# Tuning a minibinder against a Glycomyces peroxiredoxin

The target is a thioredoxin-dependent peroxiredoxin from Glycomyces, possibly a single domain of it: MDTGDTAPAFTLADETGTPRSLDELLESGPVVLFFYPQAMTPGCTAEACHFRDLAADFQAAGATPVGISTDTVDRQAAFAAKHSFGYPLLSDPEGKIAEAFDVRRKLGIVGTKRKTFVIGEGRTVLGAFKSELNMNAHADKALELLKSR

The starting design is a 78-residue minibinder: SREIIRAYLREFFDDIDVDFGPHRGRVFEEILGAGSRREAFRILRRYLPENQAEMFLDFLEQYVRAMEAELRREAARQ

Structure prediction before any mutation:
Amino acid sequence: MDTGDTAPAFTLADETGTPRSLDELLESGPVVLFFYPQAMTPGCTAEACHFRDLAADFQAAGATPVGISTDTVDRQAAFAAKHSFGYPLLSDPEGKIAEAFDVRRKLGIVGTKRKTFVIGEGRTVLGAFKSELNMNAHADKALELLKSR
Amino acid sequence: SREIIRAYLREFFDDIDVDFGPHRGRVFEEILGAGSRREAFRILRRYLPENQAEMFLDFLEQYVRAMEAELRREAARQ
């Protein structure tokens, strides 16, 4: 899944158990969908908090951050409650959406690769950014792309 | 065996996708030969800032646990 591809449609429960569809989320502008390996870990916490800390910048760009992982709704709820992210955390416990975006790990390792997709009108992928170790790069590169439009 | 460990480490390096540029082969061999987390950390610190070296090793430990689990499953089927 790369720039210029059409992202698959999906509906997943967020951290409150509310079903959220990609097409519905896109009604408010671009979606910055960031896959993280596992909720509550230091790396995923740093990444998700950086997206939260840039909330005003994403709002000014007309874009919505949306987190996604293979954690359960209850784990996403605990994660959101602890850090007050202010954006949806989607639960993909069977990894079907991770597979559709080609971000599953090898060797049956639980969780996903750390990858971010900026998705626009018609579910067009406007950009894709992979960084396993630079927690700030995902939000920073997504904003850079959004500002250059 | 060392060849099995080498194959799994190659899968890890492909999966983590960290860009070591021309140093990838050297880093791979040095990590393969490292006898402890501390030794591996010292190797990685030549190329990565502290927080990234720590996260690399956290992923590596998860990968090693997954490898061990896979090997146990294979042994149980024999």

The site is mostly loop. One stretch of the target carries R105, K106, L107, I109 and K113, while another runs from strand residues K130 and S131 into loop residues E132, L133, N134 and M135. The binder meets this mix of charged and hydrophobic side chains with helices 1 and 4. Throughout, residues numbered above 100 are the target's, and the rest are the binder's unless marked.

All structures and binding outcomes here are computed predictions, and none has been measured. Each variant is built on the running best and compared with it.

## 1. I16→F

I16→F is predicted to be helpful. In helix 1, isoleucine rests against E132, whereas phenylalanine reaches L133 too, probably covering more of that hydrophobic side chain. Neighbouring D15 gains hydrogen bonds to R105 and K106, though F56 leaves L133. This becomes the running best.

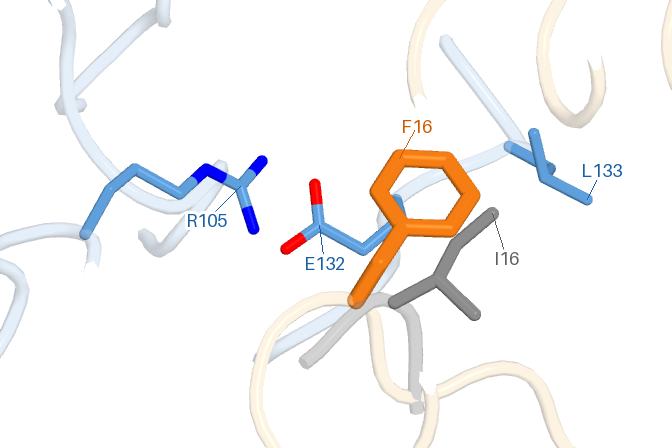
I16→F near target R105, E132 and L133, with the old side chain gray, the new one orange and the target blue. Each close-up shows one of several predicted models, with close polar atoms joined by dashes; the text follows the consensus of the predictions, so the two can differ.

## 2. D15→W

The prediction for D15→W is harmful. Aspartate forms a salt bridge with K113 and hydrogen bonds with R105 and the K106 backbone. Bulky, uncharged tryptophan may suit this basic patch poorly, but its placement is too uncertain to interpret. D15 stays.

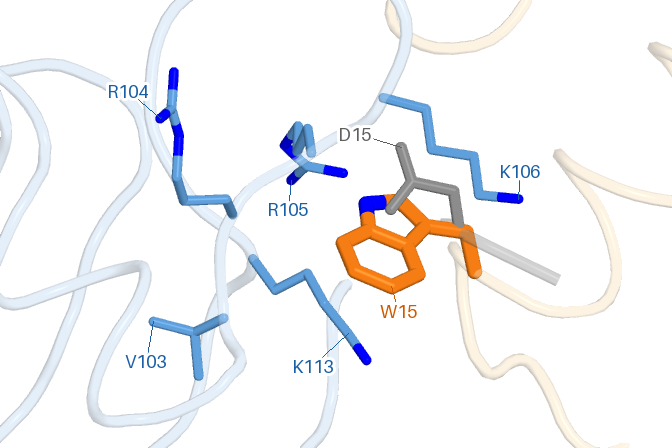
D15→W with target V103, R104, R105, K106 and K113.

## 3. E11→D and M67→Q

Together, E11→D and M67→Q are predicted to be harmful. Position 11 has no steady contact either way, and position 67 in helix 4 only grazes L107. Y8 loses L107 and D15 its bond to K106, but the mutated residues' own contacts explain little. Neither mutation is kept.

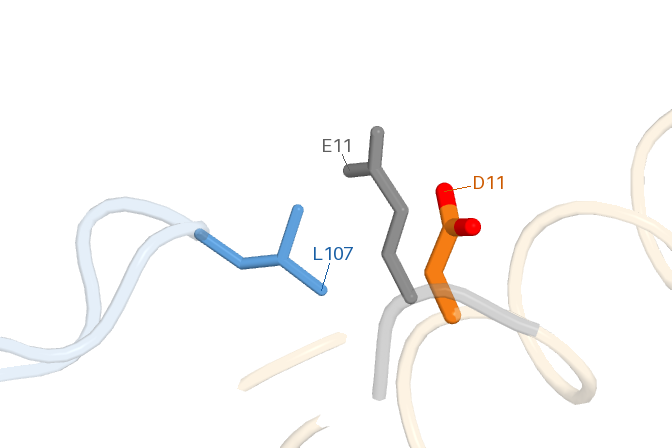
E11→D with target L107.

## 4. E11→D and V18→E

Pairing E11→D with V18→E is predicted to be very helpful. D11 just brushes K106. Position 18, in helix 1, moves from L133 to K130, where an acid plausibly complements the lysine. D19 now packs against S131 and hydrogen bonds to it, while D15 trades its bonds to R105 and K106 for packing on K113. Both mutations enter the running best.

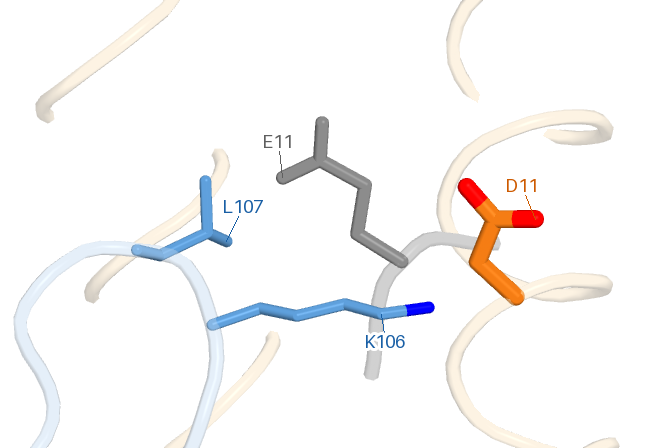
E11→D with target K106 and L107.

## 5. G33→E, F59→M and Q62→P

Combining G33→E, F59→M and Q62→P is predicted to be very harmful. Position 33, in helix 2, makes no lasting contact. Position 59 exchanges R105 and L133 for E132, and P62 still touches I109, but A66 loses it. Proline may distort helix 4, though nothing isolates that effect. All are discarded.

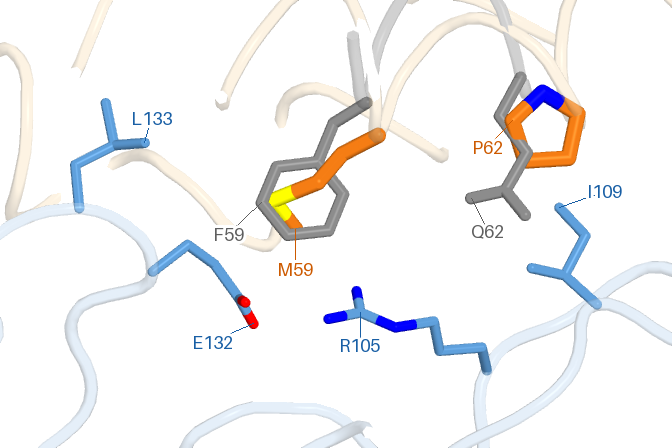
F59→M and Q62→P with target R105, I109, E132 and L133.

## 6. F16→M

On its own, F16→M is predicted to be very harmful. Methionine still touches E132 and L133, but F59 loses L133 and A66 loses L107. The flexible chain may brace the interface less well than a rigid ring, so F16 remains.

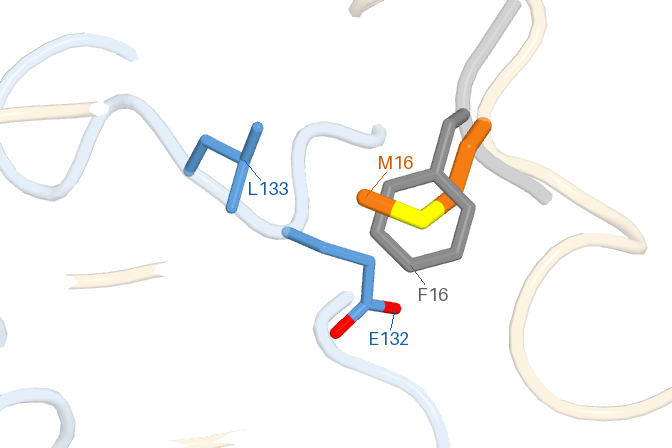
F16→M with target E132 and L133.

## 7. D15→L, Q52→I and A66→S

The model rates D15→L, Q52→I and A66→S as very harmful together. L15 gains a backbone hydrogen bond to K130 but cannot keep the K113 salt bridge. In helix 4, I52 packs against L133 without glutamine's hydrogen bond to its backbone, and S66 keeps L107 but drops I109. Any of these losses could matter, and the running best stands.

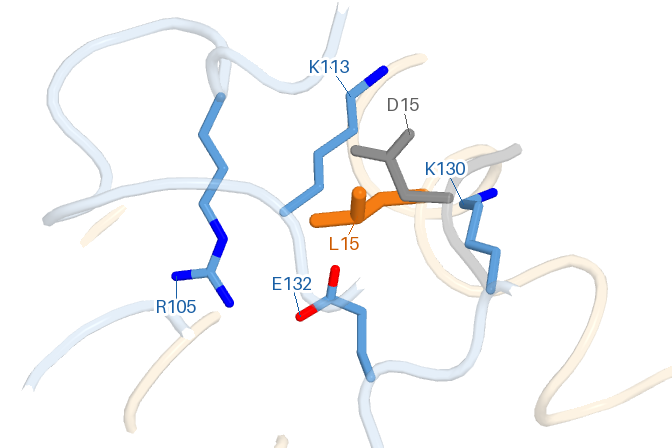
D15→L with target R105, K113, K130 and E132.

## 8. D14→V, M55→I and F59→M

As a set, D14→V, M55→I and F59→M are predicted to be helpful. Position 14 skims K130 as before. I55 keeps L133 but gives up M135, and M59 shifts from R105 and L133 to E132. These contacts do not explain the gain, though they suggest that M59 alone did not sink variant 5. All three mutations are carried forward.

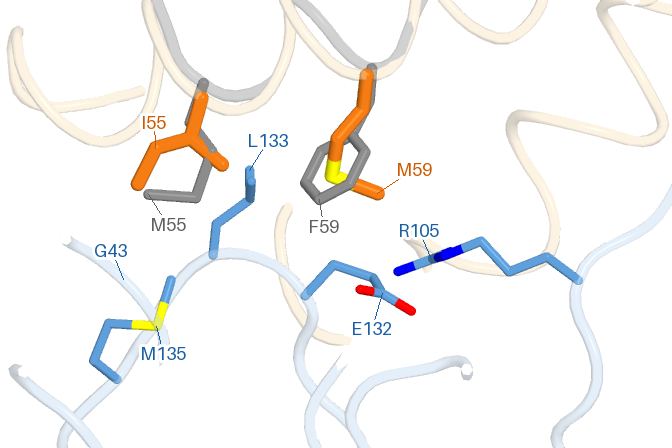
M55→I and F59→M with target G43, R105, E132, L133 and M135.

## 9. E18→F and M67→E

E18→F with M67→E is predicted to be very harmful. F18 still lies against K130, but without a complementary charge. E67 brushes G108 instead of L107, and both Y8 and Y63 lose L107. Removing an acid beside the lysine and adding one beside a hydrophobic patch could each be costly. Neither is retained.

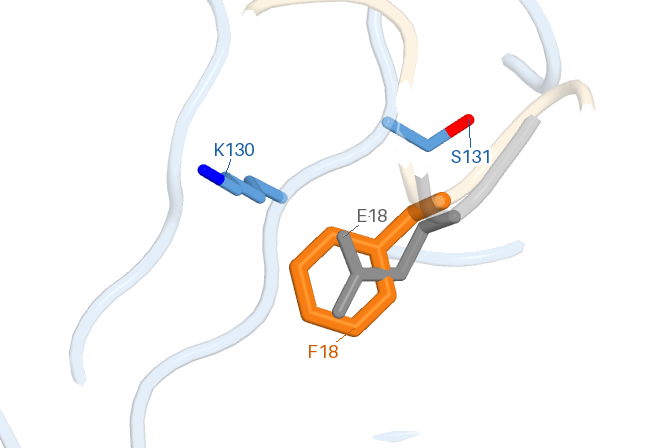
E18→F with target K130 and S131.

## 10. Y8→G, D19→G and A66→K

The computed effect of Y8→G, D19→G and A66→K is very harmful. Glycine at 8 leaves L107 nearly untouched. Glycine at 19 gives up the packing and the hydrogen bonds to S131 and the backbone of E132 and L133. K66 keeps I109 but swaps L107 for V110. With both target stretches disturbed, the blame cannot be divided, and the variant is dropped.

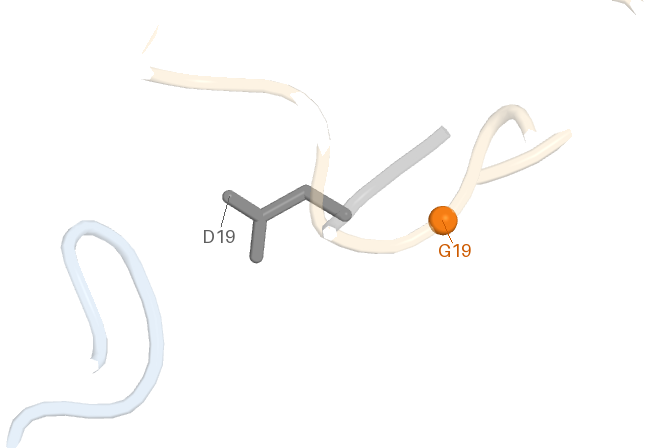
D19→G, with the old binder laid onto the new pose and no target residue close enough to draw.

## 11. E18→L, A66→N and E70→Q

Changing E18→L, A66→N and E70→Q together is predicted to be very harmful. L18 turns from K130 to L133, recalling the original valine. In helix 4, N66 only grazes I109 and V110, Q70 loosens from L107, and Q52 loses its hydrogen bond. The lost acid and looser packing may both contribute. Nothing carries forward.

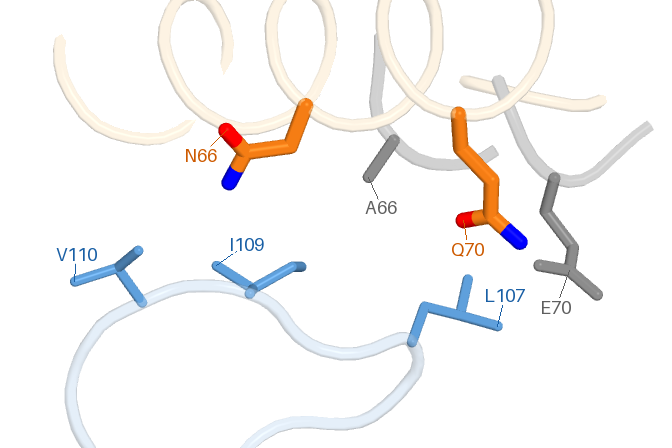
A66→N and E70→Q with target L107, I109 and V110.

## 12. F16→W and A66→S

F16→W plus A66→S is expected to be harmful. Both positions keep their partners, yet F56, M59 and E70 lose theirs. The larger ring might nudge helix 4 away, or serine might suit L107 and I109 less well than alanine. F16 and A66 stay.

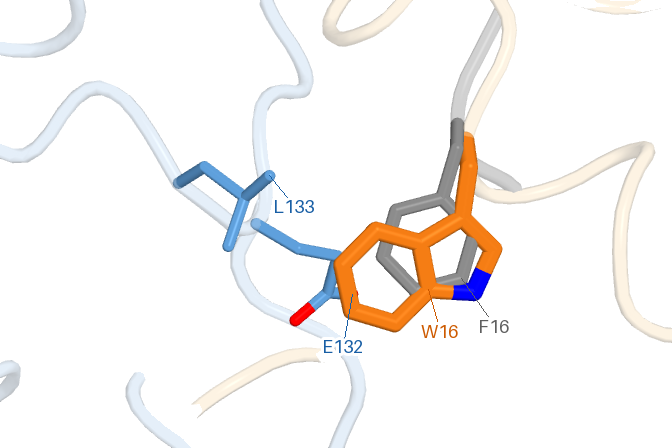
F16→W with target E132 and L133.

## 13. D15→E, D17→S and I55→L

Jointly, D15→E, D17→S and I55→L are predicted to be harmless. E15 preserves the K113 salt bridge, although it approaches the like-charged E132. Position 17 has no steady partner, and L55 still meets L133. Retaining that chemistry seems sufficient, even as Q62 and A66 lose I109. With no gain, the running best is unchanged.

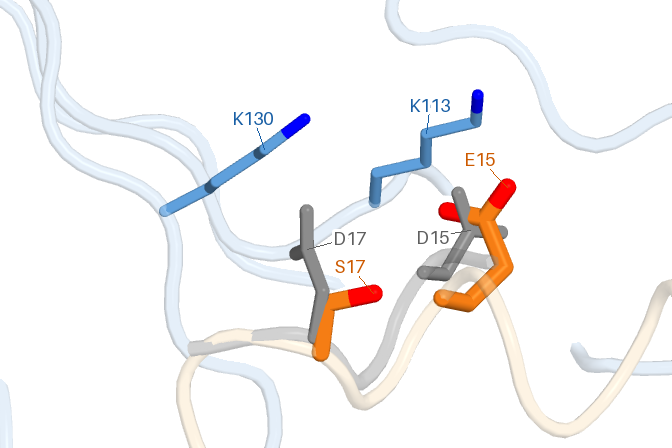
D15→E and D17→S with target K113 and K130.

## 14. Y8→G, D15→T and Q62→A

The combination of Y8→G, D15→T and Q62→A is predicted to be very harmful. G8 loses L107 and A62 loses I109, while T15 replaces the K113 salt bridge with a hydrogen bond to R105. That bond apparently cannot offset the lost charge pairing and packing. The variant is set aside.

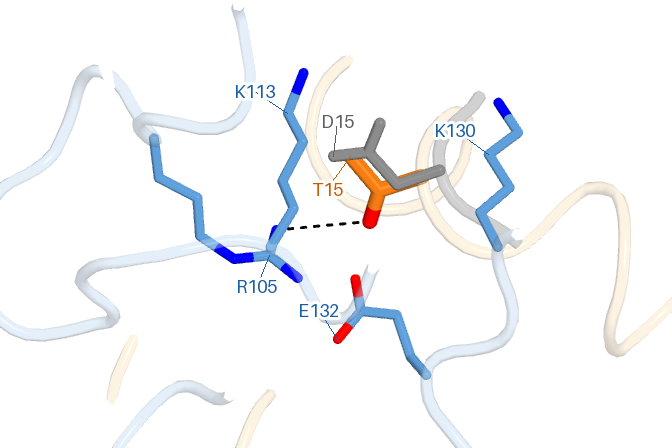
D15→T with target R105, K113, K130 and E132.

## 15. F56→Y, M67→D and E70→Q

For F56→Y, M67→D and E70→Q, the prediction is very harmful. Y56 still sits against L133, but D67 and Q70 both come away from L107, as does A66. Weaker coverage of that leucine is a plausible cause, though tyrosine's added hydroxyl is not tested separately. None is adopted.

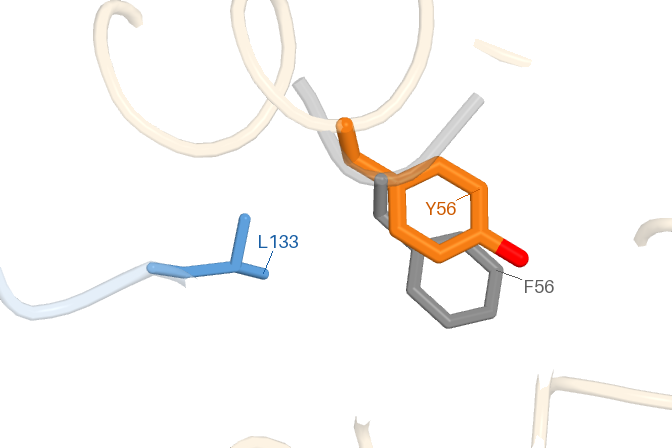
F56→Y with target L133.

## 16. D11→E and V14→D

Reverting with D11→E and V14→D is predicted to be harmless. Either acid at 11 forms a salt bridge with K106 in this design, and position 14 stays at the fringe of K130. This suggests that the earlier gains owe more to E18 and to the changes at 55 and 59. The running best keeps D11 and V14.

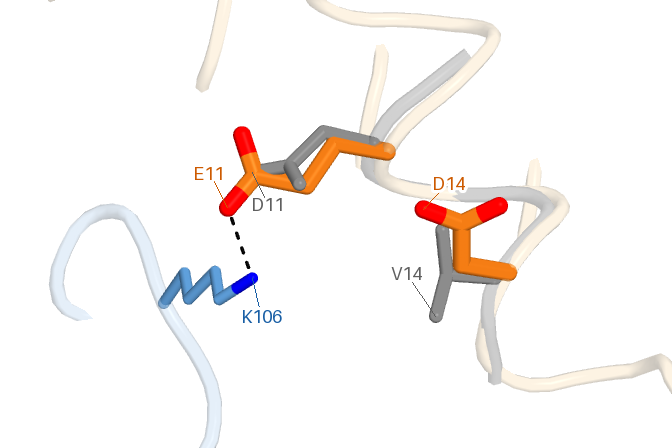
D11→E and V14→D with target K106.

## 17. D19→E and F56→M

Although chemically modest, D19→E with F56→M is predicted to be very harmful. E19 keeps the hydrogen bonds but stops packing on S131, and E18 loses K130. M56 still contacts L133. The longer acid may fit less snugly, or the missing ring may matter. Both mutations are rejected.

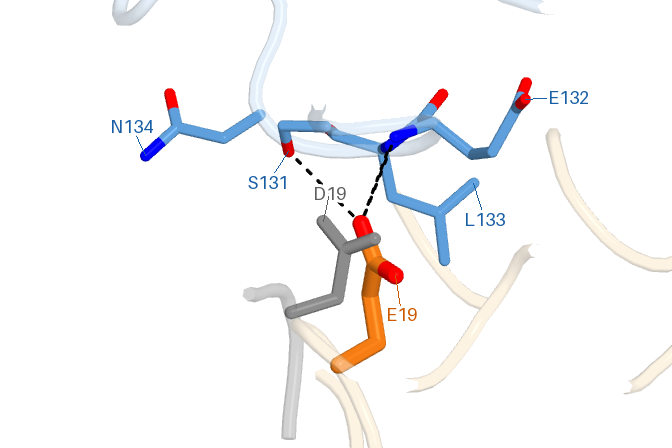
D19→E with target S131, E132, L133 and N134.

## 18. F16→N

F16→N is predicted to be very harmful. Small, polar asparagine loses L133 and scarcely reaches E132. D19 also loses its packing on S131 and its bond to the L133 backbone, so the ring may help seat this neighbour. F16 is retained.

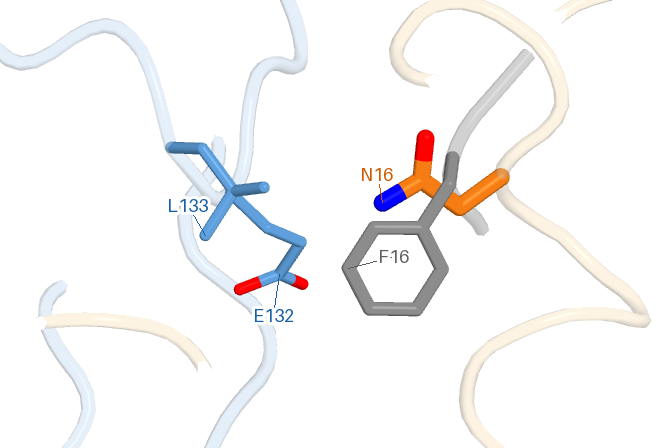
F16→N with target E132 and L133.

## 19. D19→T

By itself, D19→T is predicted to be harmful. Threonine only brushes L133, giving up aspartate's hydrogen bonds to S131 and the backbone of E132 and L133. Its short, branched side chain probably cannot stand in for the carboxylate. D19 stays.

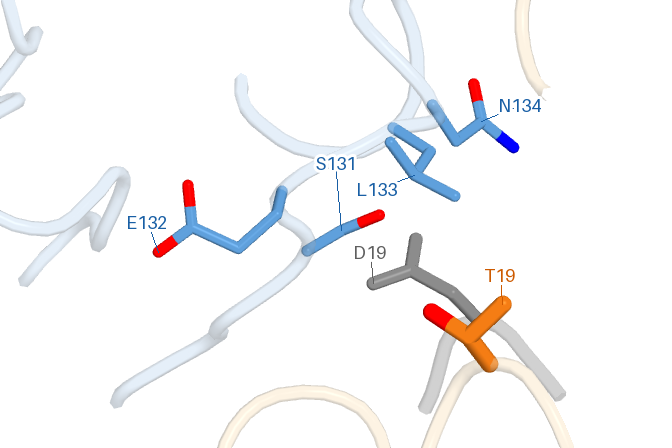
D19→T with target S131, E132, L133 and N134.

## The final design

Variant 8 is the overall best, carrying E11→D, D14→V, I16→F, V18→E, M55→I and F59→M. It is predicted to bind far better than the start, with a confidently modelled interface.

Its sequence is: SREIIRAYLRDFFVDFDEDFGPHRGRVFEEILGAGSRREAFRILRRYLPENQAEIFLDMLEQYVRAMEAELRREAARQ

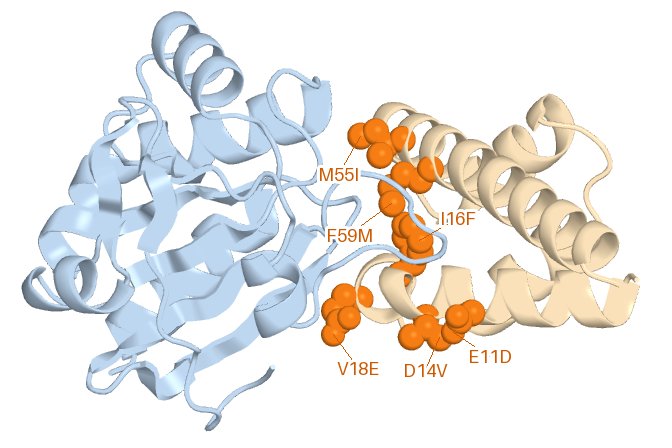
The final complex, with the target pale blue, the binder pale orange and side chains that differ from the start as orange spheres.

## What this target wants

The predictions favor hydrophobic packing around target L133. Phenylalanine at binder position 16 has the clearest support, beating isoleucine, methionine and asparagine in single mutations. F56 and isoleucine or leucine at 55 add to that packing, Q52 hydrogen bonds to the L133 backbone, and M59 lies against E132.

They also favor well-placed acids in helix 1. Aspartate at 19 holds S131 and the adjoining backbone, glutamate at 18 sits against K130, and either acid serves at 15 for K113 and at 11 for K106. Positions 14 and 17 appear more forgiving.

Target L107 and I109 form a second hydrophobic patch, covered by binder Y8, Q62, Y63, a small A66 and E70. The predictions argue against uncovering it, putting polar residues at 66 or 67, or introducing proline into helix 4, although that evidence comes from combined mutations. They also argue against removing the acids at 15, 18 and 19 or replacing the ring at 16.